How can a small protein hold on to a helix whose surface mixes charged side chains with aromatic and aliphatic ones? Charges need suitable partners, while the nonpolar groups between them need cover from water. This was the problem posed by the flagellar protein FliJ from Acidithiobacillus thiooxidans. Every structure and binding outcome here came from computation, and nothing was measured.

The target sequence: MAYLLSGDPHLERYFQAYRSTAEALAEAKSRRVRFEEARKIKKARLMARAEAELQLGAVQKQERYAYSHAEYQELVDFLEQAVKEETRLYWELECLRAEFEAWRSLQASQRYEKQAYGVPPTGDSSPSPAPSTTKRAKADLLL

The starting minibinder, of 77 residues: SILDAFAKMLQAESRRELADAFVAAHESGDASKGQIKVMLRYVPKLLEETPASPEERPEAFRESPDFEEFLRDLGLS

Modelled complex:
Amino acid sequence: MAYLLSGDPHLERYFQAYRSTAEALAEAKSRRVRFEEARKIKKARLMARAEAELQLGAVQKQERYAYSHAEYQELVDFLEQAVKEETRLYWELECLRAEFEAWRSLQASQRYEKQAYGVPPTGDSSPSPAPSTTKRAKADLLL
Amino acid sequence: SILDAFAKMLQAESRRELADAFVAAHESGDASKGQIKVMLRYVPKLLEETPASPEERPEAFRESPDFEEFLRDLGLS
């Protein structure tokens, strides 16, 4: 399987992009988890500070102090950006899957046309838009 | 609206721009995650099949035979 994939430069570019994006997504998930934990730790430290330094004995008062603190809000902002980046990378990976499926569908159509009309196969290593320009014409023929 | 959000997605010129548009549409409430997955099935095909400039893609798609199926898949028809 792997050596068959290495013989097609379009497949090589696809898998390189997919792997790179998947690795970035894993890193983004790790960063999000780190910010989630940092936020919990910051809240606990601010609540302890509220008790020790401001004499706030009630948990509700301690929480109000912690949630309104600029240090806590900074972590909330970092976490929001981390979640957005993770989500962007998720969608980039989904885009790559959809691009591959579109390319594969067009390759199947070209193989069928080759079998029917003797046209030489498009086994050359161009991953470029050529496959995409024949998809609509084939769809029109089927309709 | 969801169709306006999709029109912006059709004008994306990179995978990153498309992903940003998906995030924005979900955050605004214009589209659910499931509706965005439907859109994703159509965007790569249209970008590869339609030679129209980015600005012309939304109108070209509305005139295509795929548009009615797209609306059904979104739950709008």

The binder's second and third helices lay around the target's W91 and C95, with charged residues at the edges. This design was the first running best, and each trial modified the running best of the moment.

## Trial 1

F22L/S64T was predicted to bind worse. The binder's L22 still touched the target's W91, and loop position 64 stayed out of contact. However, the pose shifted, and the binder's R16 lost its salt bridges to the target's E85 and E92.

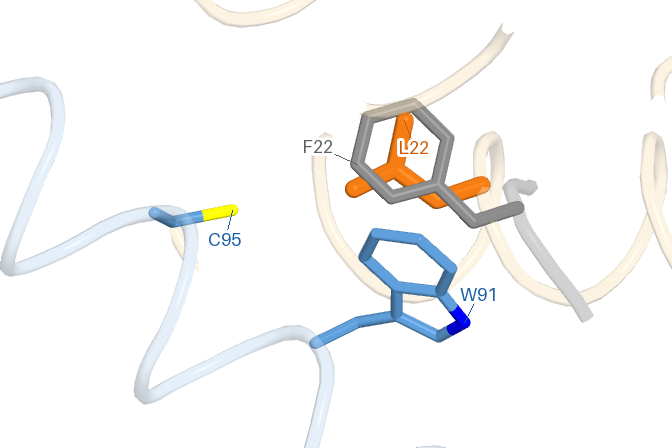
F22L beside the target's W91 and C95, with the old side chain gray, the new one orange and target residues blue. Dashes in these pictures mark polar contacts in a single prediction; a bond that most other predictions lack is treated as absent in the text.

## Trial 2

I36L/E49D was expected to reduce affinity. Leucine kept the contact with the target's W91, and position 49 had no steady partner. Again the binder moved and the same salt bridges disappeared, so even conservative substitutions could apparently disturb its seating.

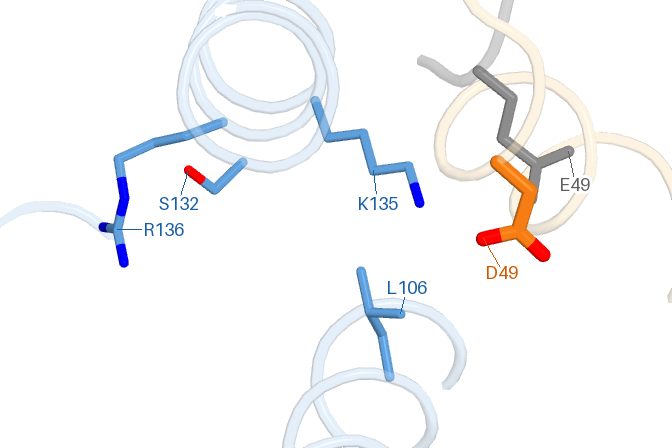
E49D with the target's L106, S132, K135 and R136.

## Trial 3

R15E/E48D was predicted to bind far worse, with no reliable pose. The binder's R15 had lain against the target's E92, C95 and L96 and paired with E99, whereas E48 only grazed L106. Placing a negative charge among glutamates was the likelier cause.

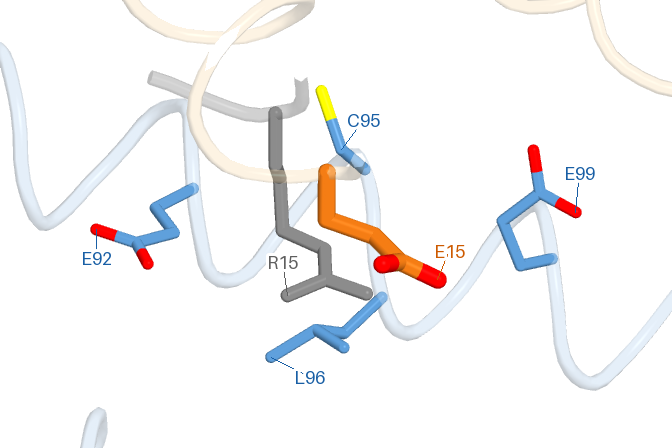
R15E with the target's E92, C95, L96 and E99.

## Trial 4

For D20R/E49D, predicted affinity fell sharply. The binder's D20 had formed a salt bridge with the target's R88, and the variant could not be placed with confidence. Repulsion between arginines was plausible, although E49D had also appeared in an earlier setback.

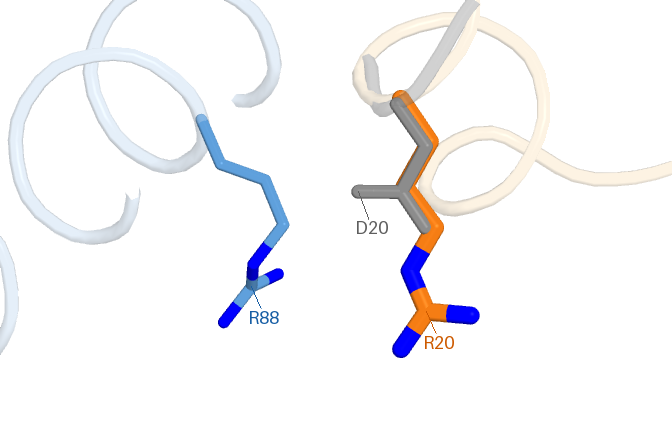
D20R near the target's R88.

## Trial 5

R15H/S64E was expected to reduce affinity greatly, and left no convincing complex. Histidine is shorter than arginine and mostly neutral, so it probably could not replace the bridge to the target's E99. The binder's S64 had lacked any steady contact.

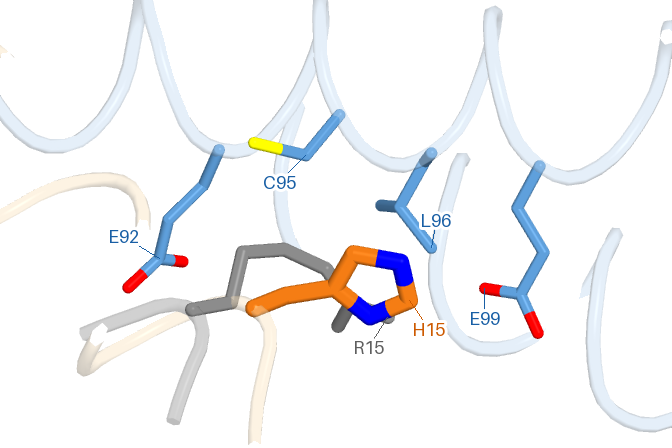
R15H with the target's E92, C95, L96 and E99.

## Trial 6

With F22M/L40F, the binder was predicted to bind worse. M22 stayed on the target's W91, while F40 gained W91 but lost A98. The pose shifted, taking the binder's K33 off Y90 and W91, perhaps because the new ring crowded this patch.

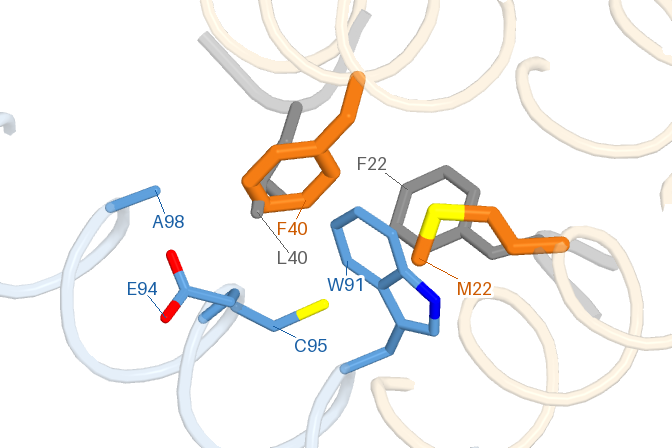
L40F and F22M with the target's W91, E94, C95 and A98.

## Trial 7

E27D/E48R left predicted affinity about the same and was not kept. In a shifted pose, the shorter D27 gave up the salt bridge to the target's K84, and R48 brushed A102. That bridge seemed dispensable, unless the second substitution compensated.

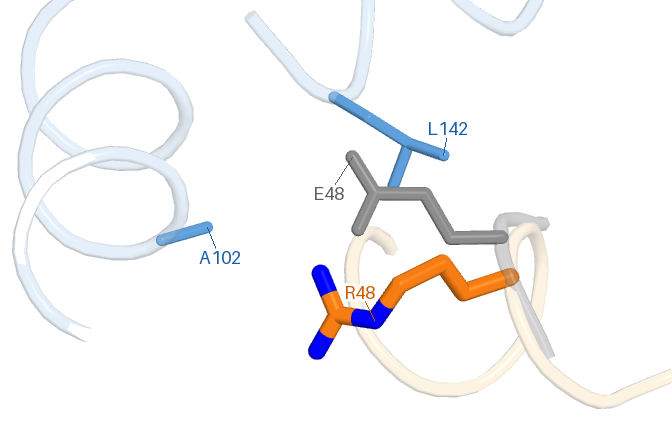
E48R near the target's A102 and L142, with the old binder overlaid on the new pose.

## Trial 8

R41K/E48Q was expected to enhance affinity and became the running best. Binder position 41 had no steady contact before or after, while position 48 exchanged a light touch on the target's L106 for light touches on A102 and W103. A neutral amide may have suited those nonpolar neighbors, though such faint contacts explained little.

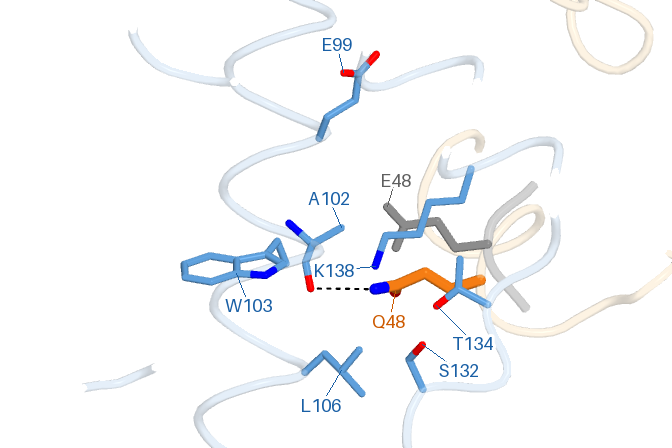
E48Q with the target's E99, A102, W103, L106, S132, T134 and K138.

## Trial 9

R16T/K37L was predicted to bind much worse, and no dependable pose emerged. The binder's R16 had paired with the target's E85 and E92 and rested against R88, despite their like charge. K37 had hydrogen-bonded to Y90 and lain on W91. Either loss could have mattered.

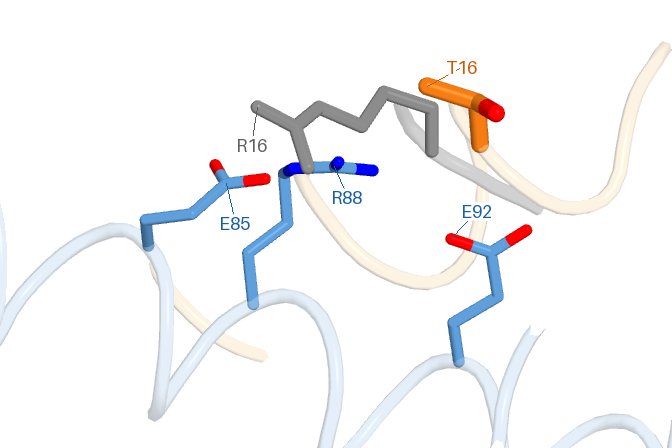
R16T with the target's E85, R88 and E92.

## Trial 10

K37M/L47F made no real difference to predicted affinity and was set aside. M37 kept the target's W91 but lost the hydrogen bond to Y90. F47 reached L142, and the binder's T50 gained a backbone hydrogen bond to K138. Position 37 could thus go uncharged, at least alongside these gains.

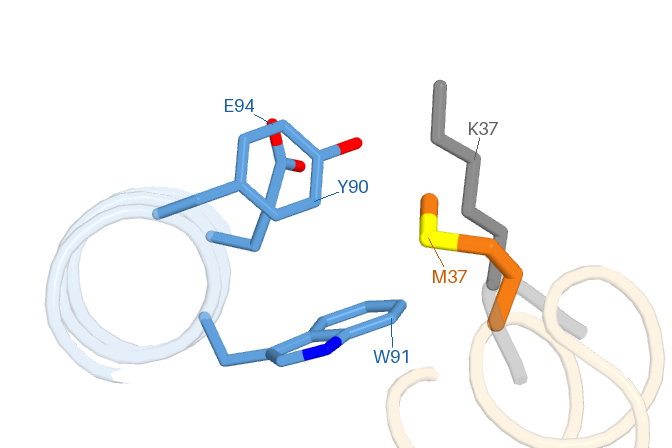
K37M with the target's Y90, W91 and E94.

## Trial 11

R16Y/K37V was expected to reduce affinity severely. As in trial 9, the binder gave up both its arginine beside the target's R88 and its lysine beside Y90, and the pose became uncertain. The tolerance of M37 cast suspicion on position 16, although branched residues might also have fitted poorly at 37.

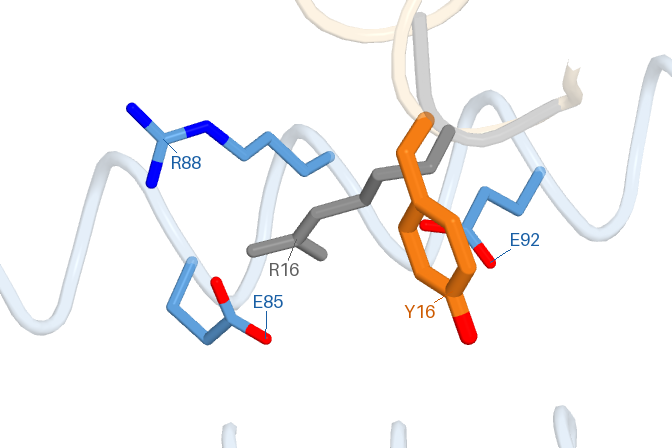
R16Y with the target's E85, R88 and E92, the variant overlaid on the earlier pose.

## Trial 12

The prediction for S14N/E27I was far worse binding, without a trustworthy pose. The binder's S14 had no steady partner, and E27 had bridged to the target's K84. Since D27 had been tolerated without that bridge, losing the acidic character or disturbing the fold seemed likelier explanations.

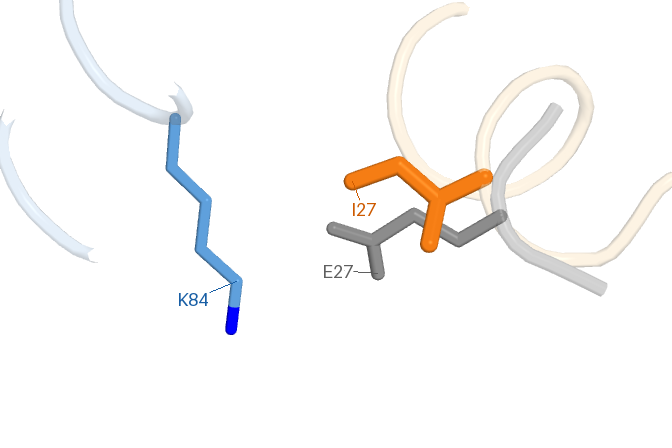
E27I near the target's K84.

## Trial 13

F22A/Q48M was predicted to bind better and was carried forward. M48 settled against the target's A102 and W103, which glutamine had only skimmed. A22 still touched W91, and the binder's V23 now joined it, while R16 lost its salt bridges. Less bulk at 22 may have let the helix nestle closer as methionine covered a nonpolar patch, but neither substitution was tested alone.

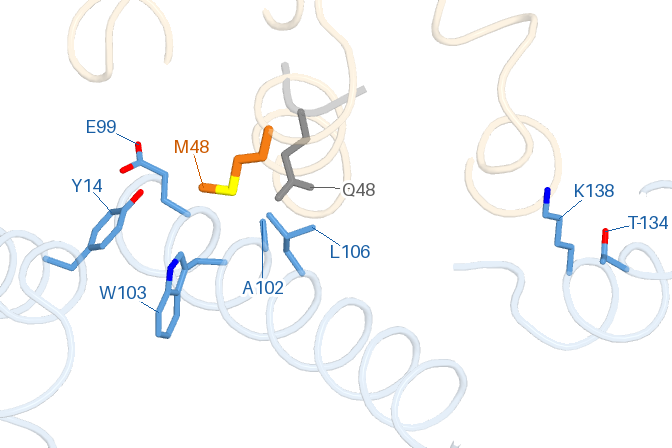
Q48M with the target's Y14, E99, A102, W103, L106, T134 and K138.

## Trial 14

L18E/K33H was expected to reduce affinity drastically, leaving no credible placement. The binder's L18 had covered the target's C95, and K33 had leaned on W91. Burying a carboxylate would be costly, and histidine may have lacked lysine's flexible reach.

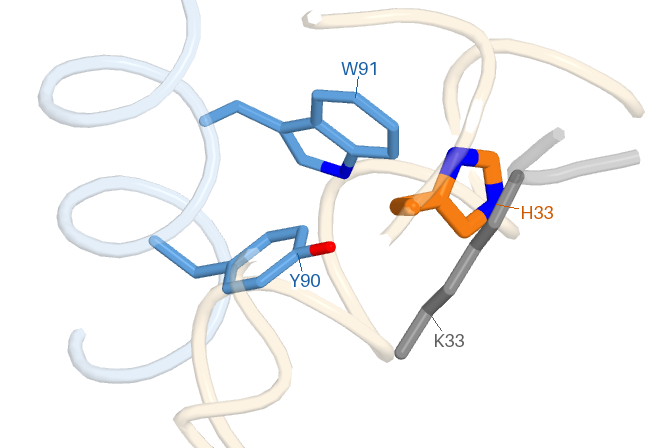
K33H with the target's Y90 and W91, the variant overlaid on the earlier pose.

## Trial 15

D20E/P44A was expected to enhance affinity, making it the running best. Position 20 only grazed the target's R88 in either form, and A44 touched A98 and E99 as proline had. The binder's M48 gained E99, while K37 left W91. These small changes offered little explanation, but both new residues generally favor helices more than those they replaced.

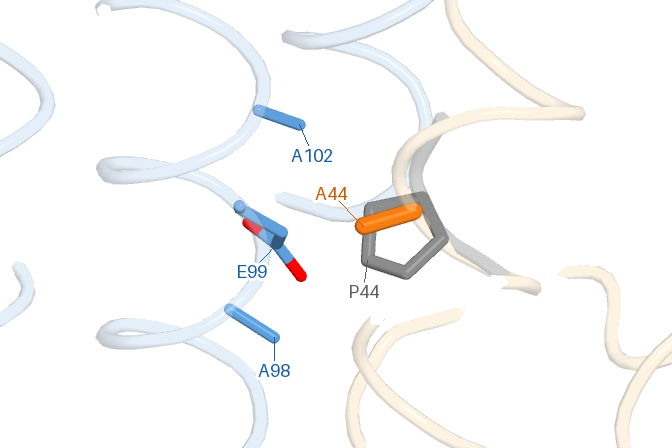
P44A with the target's A98, E99 and A102, the old binder overlaid on the new pose.

## Trial 16

Predicted affinity held roughly steady with S14D/K37R, which was not adopted. R37 kept the hydrogen bond to the target's Y90 and added a salt bridge to E94, while D14 brushed L141. The new ion pair may simply have repaid the cost of displacing water.

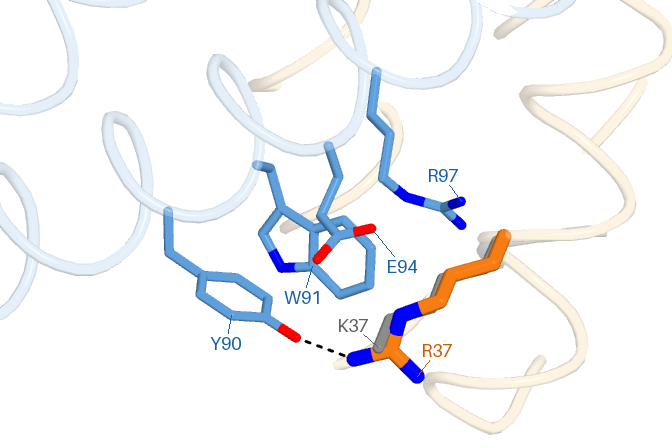
K37R with the target's Y90, W91, E94 and R97.

## Trial 17

M48L/P51S was predicted to bind about as well, so the running best stood. L48 kept the target's A102 and W103 and traded E99 for A137, while S51 lost proline's faint contact with K138. The binder's K37 returned to W91, and R15 and L47 reached L141. Leucine appeared to cover the patch adequately.

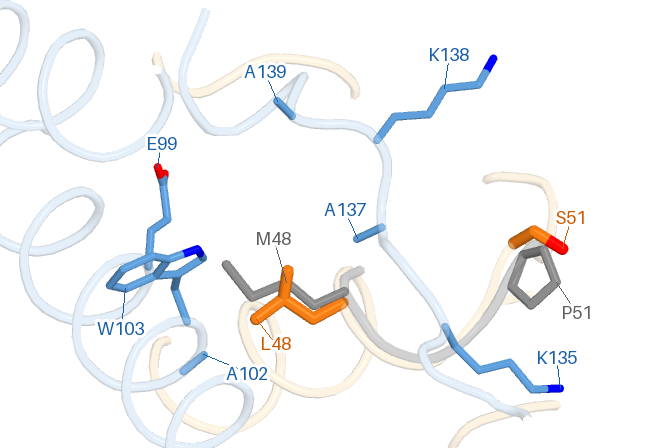
M48L and P51S with the target's E99, A102, W103, K135, A137, K138 and A139.

## What this target wants

The overall best came from trial 15. It carried D20E/F22A/R41K/P44A/E48M and was predicted to bind far better than the start, with a confidently modelled interface.

Its sequence: SILDAFAKMLQAESRRELAEAAVAAHESGDASKGQIKVMLKYVAKLLMETPASPEERPEAFRESPDFEEFLRDLGLS

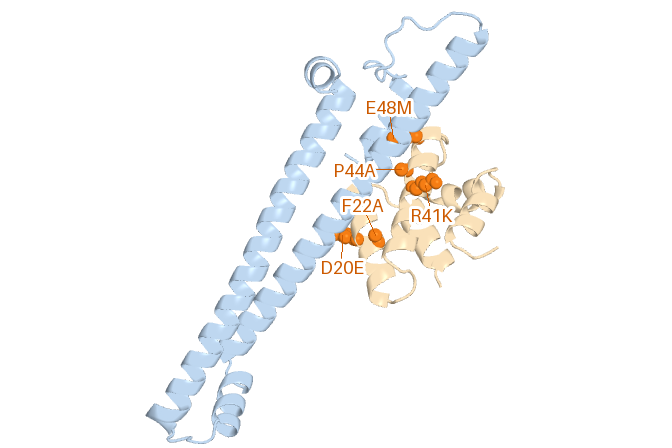
The final complex, with the target pale blue, the binder pale orange and side chains that differ from the start as orange spheres.

The predictions favored a close nonpolar fit around the target's W91 and C95, supplied by the binder's L18, A19, A22, V23, I36 and L40 and the long side chain of K33. Farther along, they favored alanine at 44 against the target's A98, and methionine or leucine at 48 against A102 and W103, with L47 on L142.

Among the binder's charges, the predictions favored keeping R15, which paired with the target's E99 and hydrogen-bonded to the backbone of L142. They also favored retaining R16, even without its salt bridges, and acidic residues at 20 and 27. Position 37 accepted lysine, arginine or methionine.

Designs were predicted to bind worse when they replaced either of those arginines, reversed the charge at 20, put a charge at 18, made 27 nonpolar or enlarged 40. Because substitutions always came in pairs, these remained inferences about individual positions.